Interviewer: The target is an HK97 gp10 family phage protein from Bacillota, possibly a single domain of it: MKIQVKVNDKVLKRAEKEIRNQIKRAVHDCADDLVRASSETAPHDKGILEKSFAKEVTSTSSTVTATVDYSIKERGFNYALAMHELKYPLGPGSLAKPGGYGMSGKHYPVGNKFLTRPLEGETQTYKEYIEREIQKVLKGA

The starting design is a 76-residue minibinder: MSERERELLEEETVRFTVELDGFALEGETTARRYRDRDGILYEFRARRVLDVDIEEALAVAAALLRDDDDDDDDDQ

Folding the sequences together gives this model.
């Protein structure tokens, strides 16, 4: 028997849409956490770096994608720290910053690799968070 | 000052990728150093992309839910 019920198709499409929306929300939360942790970990004033981030969450039928872009053009020495993989002595302003905390609760001291360290440290936690948010939809809660 | 007068002195790009069951993370960071009429200009660009494959992430989450359900409460 092959009678296909359009009602089943509509129910499936709603379930897929609910799951997609939940993934999109969870990915947005991870992107927000990354921007916040990176800004707090950076050796510069948080306000300048917050203006330098742009984030966007998009989706297709098969994929949800978060993009976080950071872009700065400056004439000072301070931005060399943002790109340098080597450890540098911190200036007085940077020494006053407490550093950043990720979604995992891990602390990232102020310093070099301020984009990379939180990302590498939080990758598994972001994955697990997204999976748990999907599970909430699967449980019907 | 027009950007056409800007001379590229140095450029470095670093890339990385991590893939975990239905979850992919990619990053690219580019640093450039220019000379223009006003001196040395630094440009820093970084992009981080998190991709979630909906079907695979759903399958992994469902499998974890089945594995995580009640497997250690058979007594007590």
């Amino acid at each position: 028997m092959k009678i296909q019920v359009k009602v089943n198709d509509k129910v499936l499409k709603r379930a897929e849409k609910e799951i997609r929306n939940q993934i999109k929300r969870a990915v947005h939360d991870c992107a927000d956490d990354l921007v916040r942790a990176s800004s707090e970990t950076a050796p510069h004033d948080k306000g300048i770096l917050e203006k330098s981030f742009a984030k966007e969450v998009t989706s297709t039928s098969s994929t949800v994608t978060a993009t976080v872009d950071y872009s700065i053009k400056e004439r000072g020495f301070n931005y060399a720290l943002a790109m340098h993989e080597l450890k540098y002595p911190l200036g007085p302003g940077s020494l006053a910053k407490p550093g950043g905390y990720g979604m995992s609760g891990k602390h990232y001291p102020v310093g070099n690799k301020f984009l990379t360290r939180p990302l590498e440290g939080e990758t598994q936690t972001y994955k697990e968070y997204i999976e748990r948010e999907i599970q909430k939809v699967l449980k019907g809660a | 000052m027009s950007e056409r007068e800007r001379e590229l002195l140095e450029e470095e790009t670093v890339r990385f990728t991590v893939e975990l069951d239905g979850f992919a993370l990619e990053g690219e960071t580019t640093a450039r150093r220019y000379r223009d009429r006003d001196g040395i200009l630094y440009e820093f660009r970084a992009r981080r992309v998190l991709d979630v494959d909906i079907e695979e992430a759903l399958a992994v989450a469902a499998a974890l839910l089945r594995d995580d359900d009640d497997d250690d409460d058979d007594d007590q």

Where do they meet?

Designer: The binder's third strand pairs with the target strand running from Val64 to Glu74. Its other strands lie against the target helix bearing Leu119 and Lys127, and its own helix reaches target Ile19 and Leu138. Every structure here, and every gain, loss or tie, is a computed estimate, with nothing measured.

Interviewer: What do the binder replacements Phe16Ser/Phe44Ile do?

Designer: The design is predicted to bind much more weakly than the start, with no reliable pose. Phe16, in the first strand, rests on target Leu119, and Phe44, in the third, on target Tyr70 and Ala80. Removing both rings may sacrifice too much nonpolar contact, but their effects can't be separated.

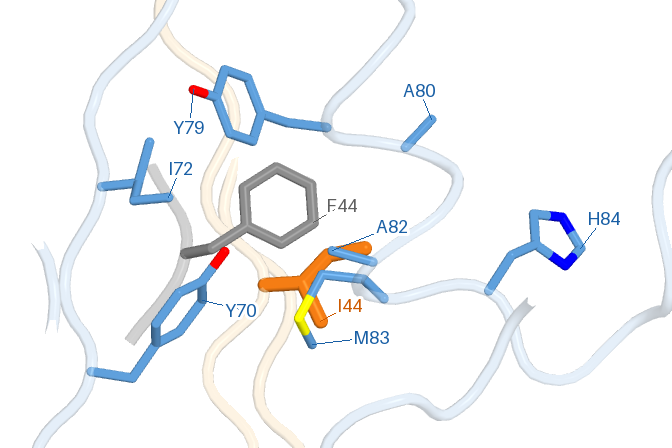
Phe44Ile overlaid on the earlier pose near Tyr70 and Ala80, with the old side chain gray, the new one orange and target residues blue. Here and below, any dashes link polar atoms that lie close in one sampled model; a bond that most other predictions lack is treated as absent in the text.

Interviewer: And Glu3Lys/Leu20His?

Designer: Much weaker binding is predicted, and the placement is uncertain. Glu3, in a loop, has no lasting target contact, while first-strand Leu20 lies against target Lys127. Polar histidine may suit that lysine's hydrocarbon stem poorly, though the charge reversal could also matter.

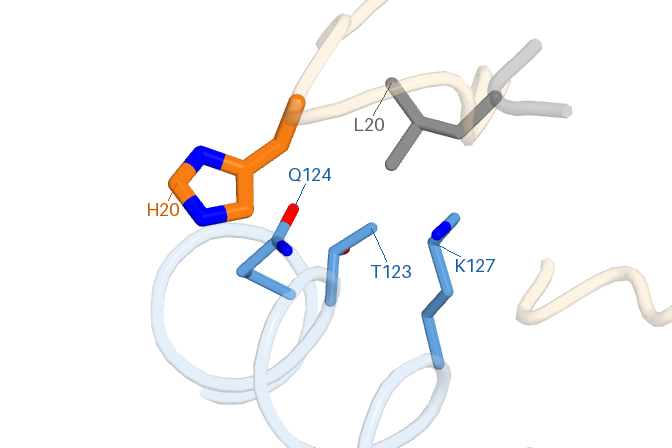
Leu20His overlaid on the earlier pose near target Thr123, Gln124 and Lys127.

Interviewer: How about Phe23Ser/Ala61Tyr?

Designer: This design is expected to bind far more weakly and has no dependable pose. Second-strand Phe23 covers target Lys127 and Ile130, and Ala61, in the helix, sits against target Glu131 and Ile134. Serine may leave a gap, and tyrosine may crowd a snug spot. The starting design remains the best so far.

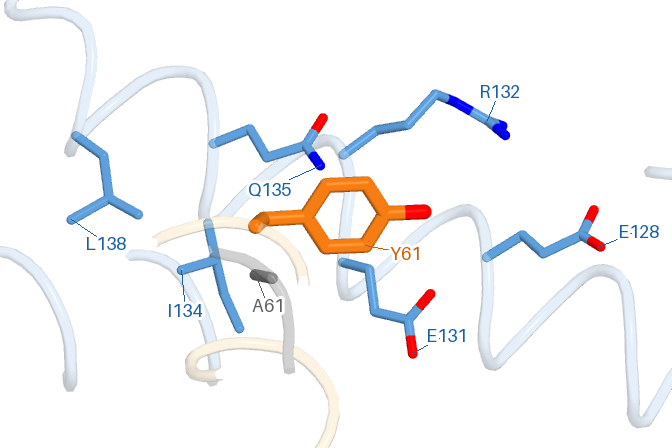
Ala61Tyr overlaid on the earlier pose near target Glu131, Ile134 and Gln135.

Interviewer: What happens with Glu12Arg/Phe16Arg?

Designer: It is predicted to bind more tightly and becomes the best design so far. In the first strand, Arg12 reaches target Glu85, where glutamate had no stable contact. Arg16 trades the ring's contact with target Leu119 for a salt bridge to Glu120. Both put positive charge near target acids, a plausible shared benefit.

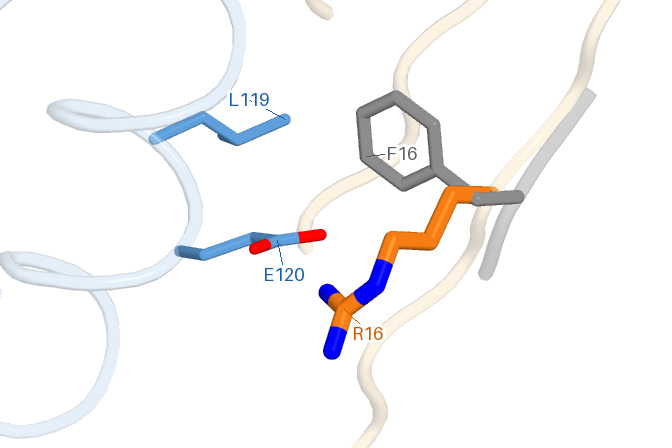
Phe16Arg with target Leu119 and Glu120.

Interviewer: Building on that, Gly39Trp/Arg45Tyr?

Designer: Predicted binding is much weaker, and no pose can be trusted. Loop residue Gly39 only grazes target Arg75, and third-strand Arg45 leans on target Ser71. Glycine permits backbone angles that tryptophan resists, so the loop may be strained, but the contacts don't settle the cause.

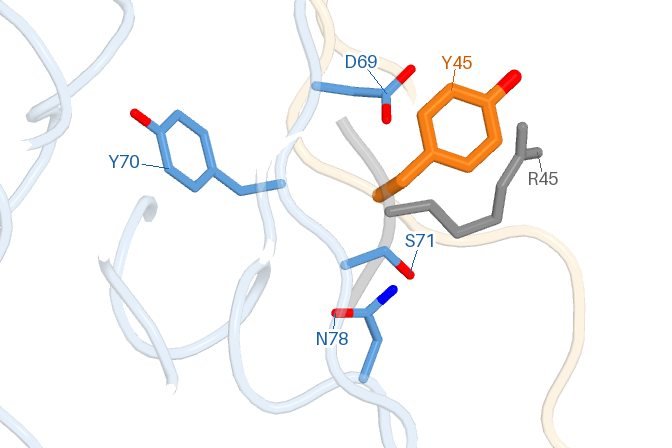
Arg45Tyr with target Asp69, Tyr70 and Ser71.

Interviewer: What about Arg47Glu/Ile54Val?

Designer: The pair is predicted to bind far more weakly, without a convincing pose. Third-strand Arg47 forms a salt bridge with target Asp69, which would be expected to repel glutamate. Ile54, at the start of the helix, nestles against target Arg20, Ile23 and Val64, and the shorter valine may fill that space less well.

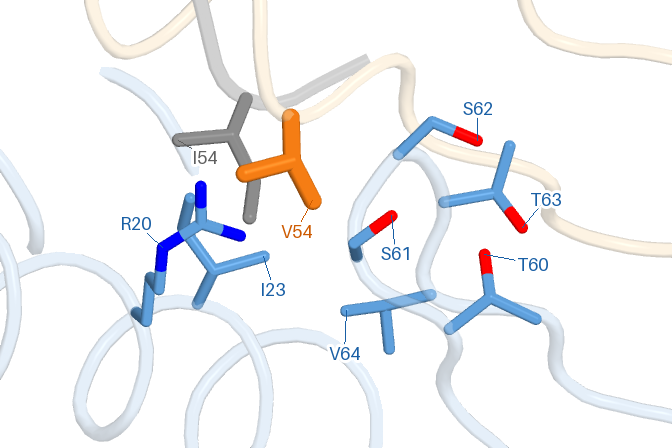
Ile54Val with target Arg20, Ile23, Ser62 and Val64.

Interviewer: And Glu43Tyr/Ala62Val?

Designer: This one is modelled to bind more weakly. Third-strand Tyr43 touches target Lys73 as glutamate did, but lacks the complementary charge. In the helix, Val62 only brushes target Leu138, just like alanine. The missing charge may matter, although binder Phe44 also shifts from target Leu115 to Leu49.

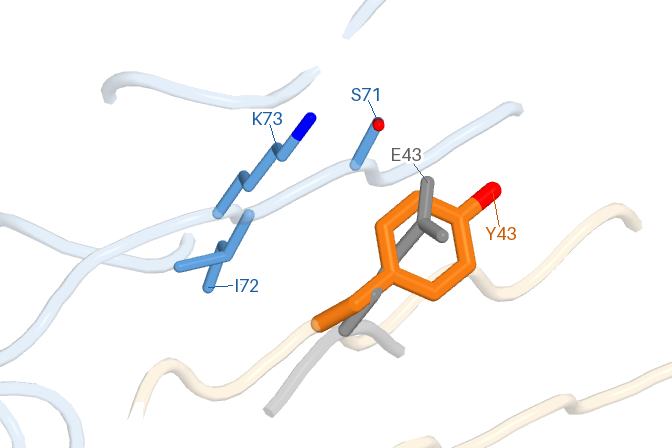
Glu43Tyr with target Ser71, Ile72 and Lys73.

Interviewer: What comes of Asp51Gln/Asp68Lys?

Designer: Predicted binding is about the same, so neither is kept. Third-strand Gln51 preserves aspartate's hydrogen bond to target Thr65, which apparently needs no charge. In the helix, Asp68 had no regular partner, and Lys68 comes near the like charge of target Lys139 with no evident net cost.

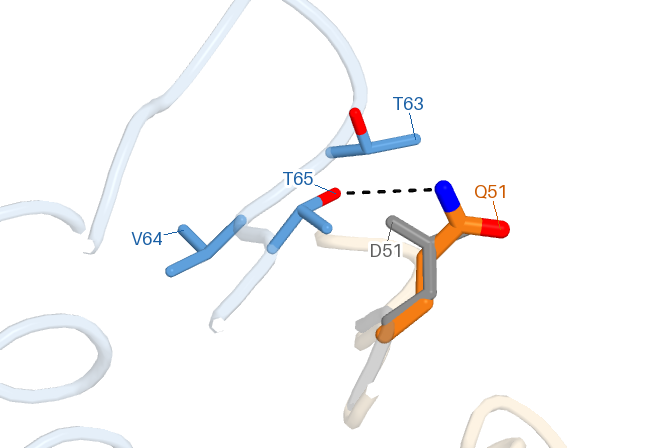
Asp51Gln with target Thr63, Val64 and Thr65.

Interviewer: And Arg45Met/Leu50Ile, both in the third strand?

Designer: The prediction hardly moves, and the best design so far stands. Met45 merely skims target Tyr70 and Ser71, where arginine rested on Ser71. Ile50 retains leucine's contact with target Cys30 and its backbone hydrogen bond to Ala66, so a similarly sized nonpolar residue seems adequate.

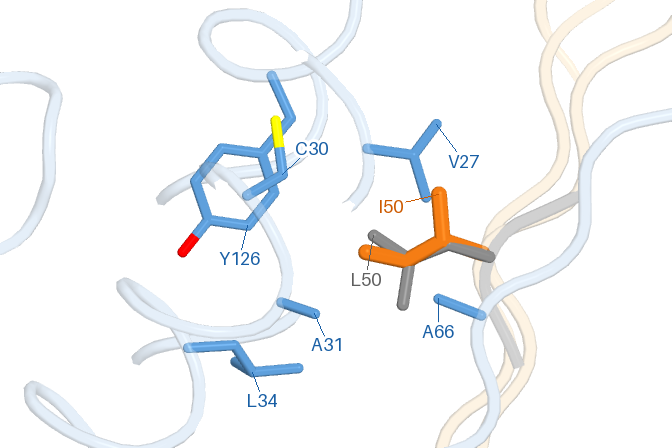
Leu50Ile with target Cys30, Ala31 and Ala66.

Interviewer: How does Arg48Lys/Leu64Phe fare?

Designer: It is predicted to bind more weakly. Third-strand Lys48 keeps arginine's contacts with target Leu34, Val68 and Leu119 and adds Leu115. In the helix, Phe64 settles against target Gln135, which leucine scarcely reached. These contacts don't account for the decline.

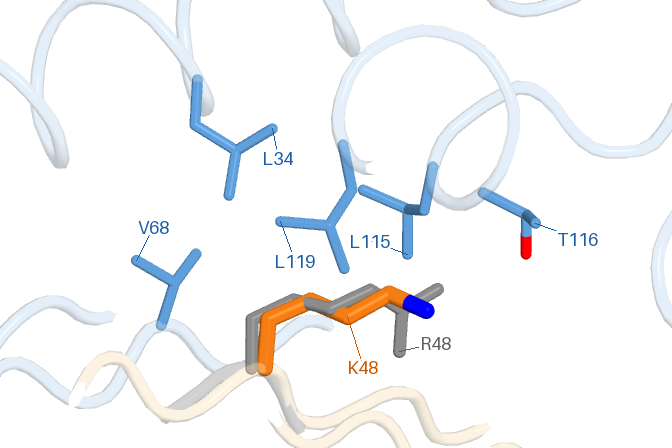
Arg48Lys with target Leu34, Val68, Leu115 and Leu119.

Interviewer: What about Gly27Gln/Arg45Asn?

Designer: Tighter binding is predicted, making this the best design so far. Second-strand Gly27 hardly reaches target Leu119, whereas glutamine lies against it and hydrogen-bonds to Glu120. Asn45 has only slight contact with target Tyr70 and Ser71. Elsewhere, binder Glu43 gains a salt bridge to target Lys73. Filling the space at position 27 is an appealing explanation, but neither replacement appears alone.

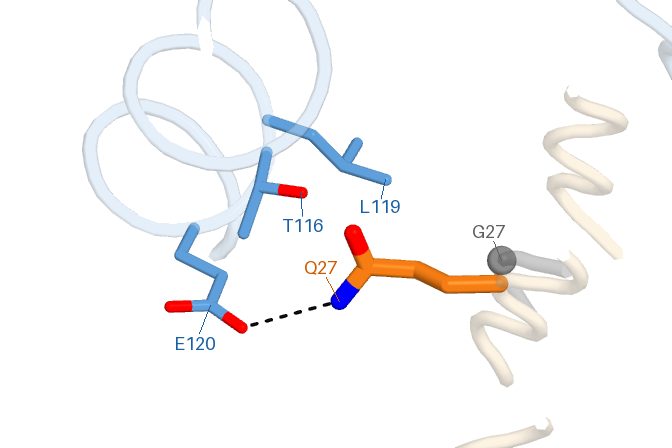
Gly27Gln with target Thr116, Leu119 and Glu120.

Interviewer: From there, Phe44Leu/Glu55Pro?

Designer: The design is predicted to bind more tightly, and both replacements carry forward. Leu44 keeps the backbone hydrogen bond to target Ile72 and touches Ile72 and Tyr79, giving up the ring's contacts with Tyr70, Ala80, Leu81 and His84. Pro55 meets target Ser62, where glutamate had no consistent partner. Proline often suits a helix's first turn and may steady it. The gain comes even though binder Gln27 loses its bond to target Glu120.

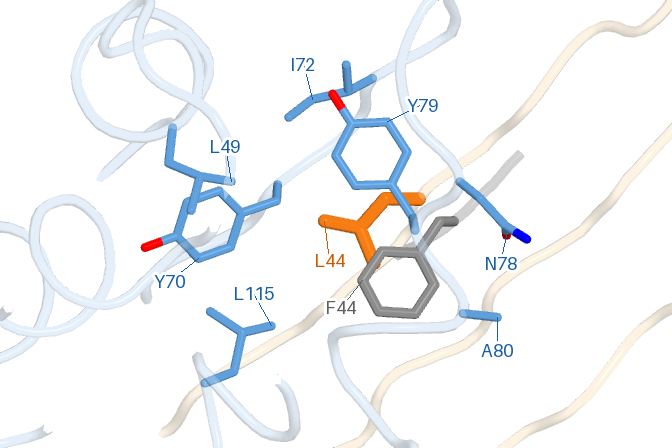
Phe44Leu with target Tyr70, Ile72, Tyr79 and Ala80.

Interviewer: What do Leu20Ile/Leu58Val do?

Designer: They leave predicted binding essentially level and aren't adopted. Ile20 keeps target Lys127 but loses Thr123 and Gln124. In the helix, Val58 only grazes target Ile19 and Leu138, which leucine covered. A new salt bridge from binder Asp21 to target Lys127 may offset the looser fit.

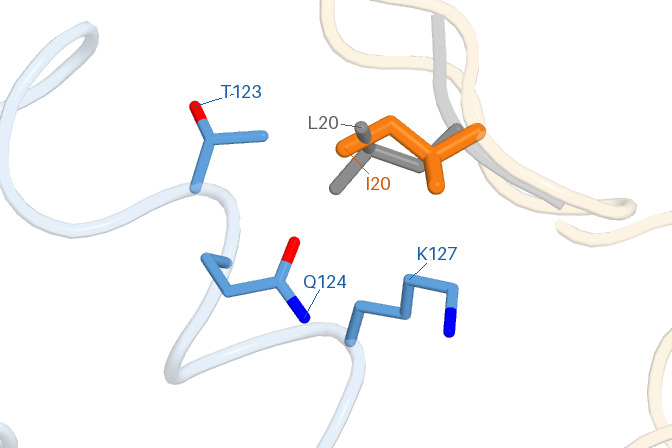
Leu20Ile with target Thr123, Gln124 and Lys127.

Interviewer: And Arg16Lys/Ala62Ile?

Designer: No real change in binding is predicted, so the best design so far stays. Lys16 maintains arginine's salt bridge with target Glu120, suggesting that either positive side chain serves. Ile62, like alanine, makes only glancing contact with target Leu138.

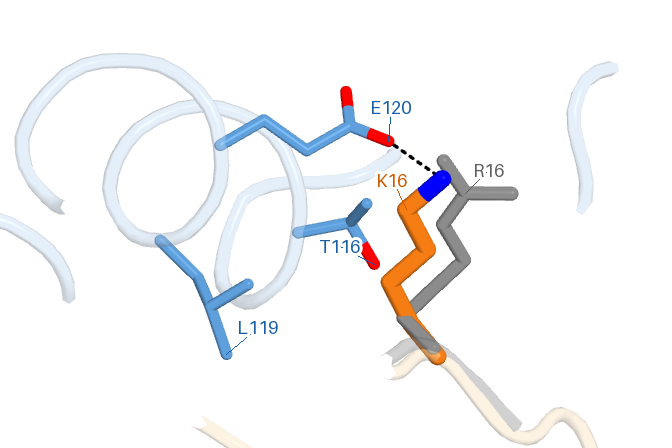
Arg16Lys with target Thr116, Leu119 and Glu120.

Interviewer: How about Leu50Val/Ala61His?

Designer: That design is predicted to bind much more weakly. Val50 keeps the strand pairing but exchanges target Cys30 and Ala31 for Val27. His61 touches more than alanine did, including target Leu138, and hydrogen-bonds to the Glu131 backbone. Still, both designs with a ring at 61 fare badly, which hints at crowding, though the shorter Val50 could contribute.

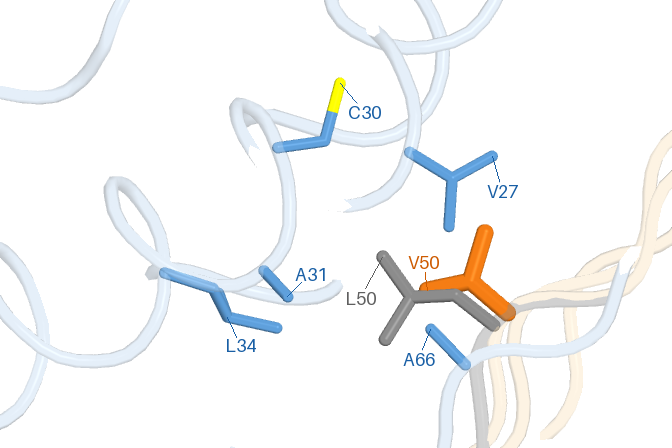
Leu50Val with target Val27, Cys30, Ala31 and Ala66.

Interviewer: What happens with Leu41Met/Arg48Glu?

Designer: Binding is expected to be about equal, and neither is retained. Third-strand Met41 matches leucine's contacts with target Lys73, Glu74 and Arg75. Glu48 loses arginine's hydrogen bonds to target Ser38, Tyr70 and Leu115, but touches Leu119 and keeps the backbone pairing with Val68. That pairing may matter more than the side chain's network.

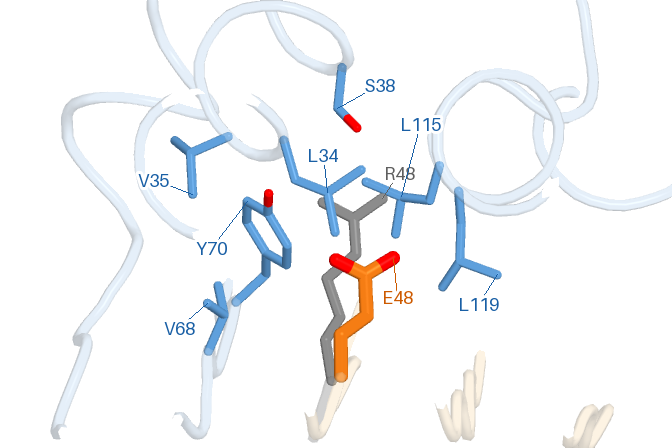
Arg48Glu with target Ser38, Val68, Tyr70 and Leu119.

Interviewer: And Asp36Gln/Leu44Glu?

Designer: Far weaker binding is predicted. In the loop, Gln36 loses aspartate's salt bridge to target Arg75, and binder Ile40 and Leu41 lose hold of that arginine too. Glu44 stays backbone-bonded to target Ile72, but its side chain leaves Ile72 and Tyr79 for Leu115. A charge in those nonpolar surroundings is probably costly, as the missing bridge may be.

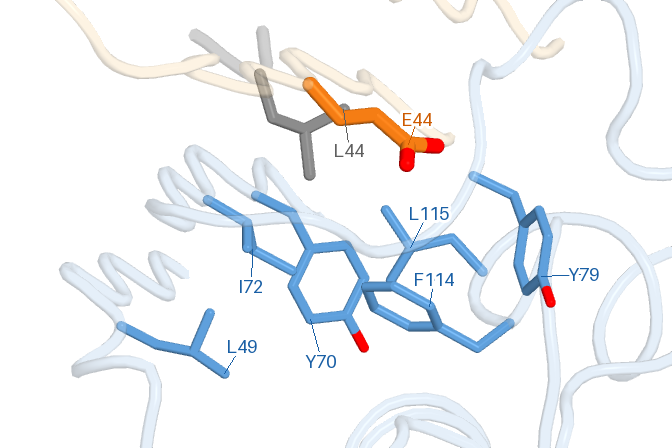
Leu44Glu with target Ile72, Tyr79 and Leu115.

Interviewer: What about Leu41His/Leu58Met?

Designer: This design is predicted to bind more weakly. His41 retains target Arg75 but lets go of Lys73 and Glu74, while Met58 retains target Ile19 and loses Leu138. Histidine may follow those long side chains less well than leucine or methionine, though the contacts around it also rearrange.

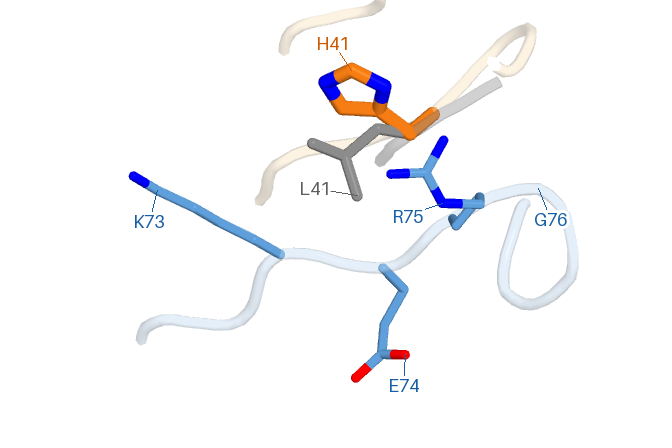
Leu41His with target Lys73, Glu74 and Arg75.

Interviewer: And Asp38Ser/Asp53Leu?

Designer: Predicted binding is much weaker, with no credible pose. Loop residue Asp38 forms a salt bridge with target Arg75 that serine cannot supply. Asp53, ending the third strand, has only slight contact with target Ser62, but aspartate just ahead of a helix often caps it, which leucine can't. Either loss could be responsible.

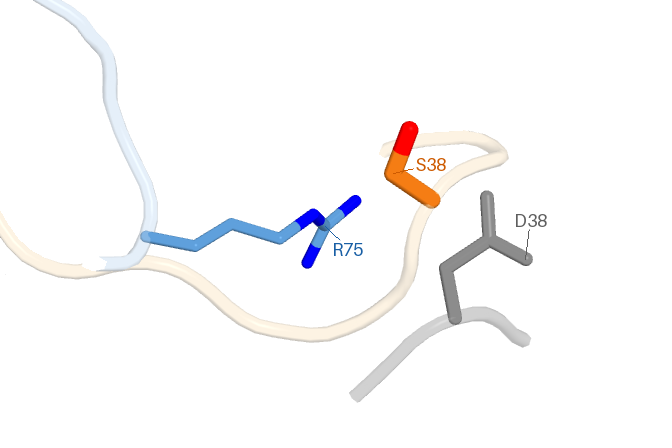
Asp38Ser overlaid on the earlier pose near target Arg75.

Interviewer: Which design comes out best overall?

Designer: The one carrying Glu12Arg/Phe16Arg/Gly27Gln/Phe44Leu/Arg45Asn/Glu55Pro. It has a confident modelled interface and is predicted to bind much more tightly than the start. Its sequence is: MSERERELLEERTVRRTVELDGFALEQETTARRYRDRDGILYELNARRVLDVDIPEALAVAAALLRDDDDDDDDDQ

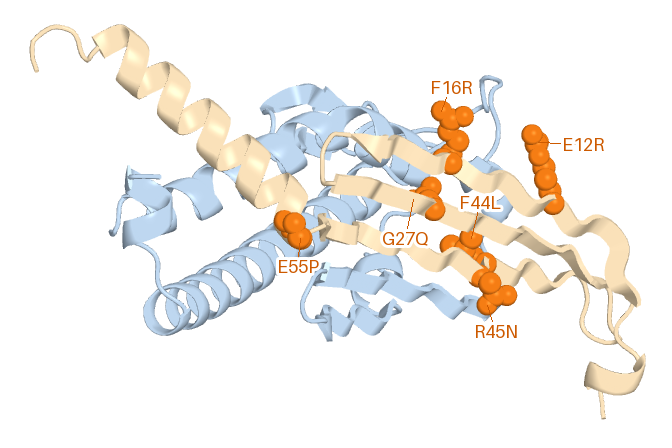
The whole final complex, with the target pale blue, the binder pale orange and the side chains that differ from the start as orange spheres.

Interviewer: So what does this target want from a binder?

Designer: The predictions favor a strand paired along target Val64 to Glu74, with nonpolar side chains anchoring it: leucine or methionine at binder position 41, leucine at 44, leucine or isoleucine at 50, and Ile54 just beyond. They favor complementary charges too: binder Asp36 and Asp38 by target Arg75, Glu43 by Lys73, Arg47 by Asp69, and arginine or lysine at 16 by Glu120.

Against the target's helices, they favor binder Phe23, an aliphatic residue at 20, glutamine at 27 and a small alanine at 61. Arg12, Asn45 and Pro55 accompany the gains. They argue against rings at 61, an acid at 44 or 47, and removing the loop's aspartates. Since the replacements come in pairs, each single-position preference is an inference.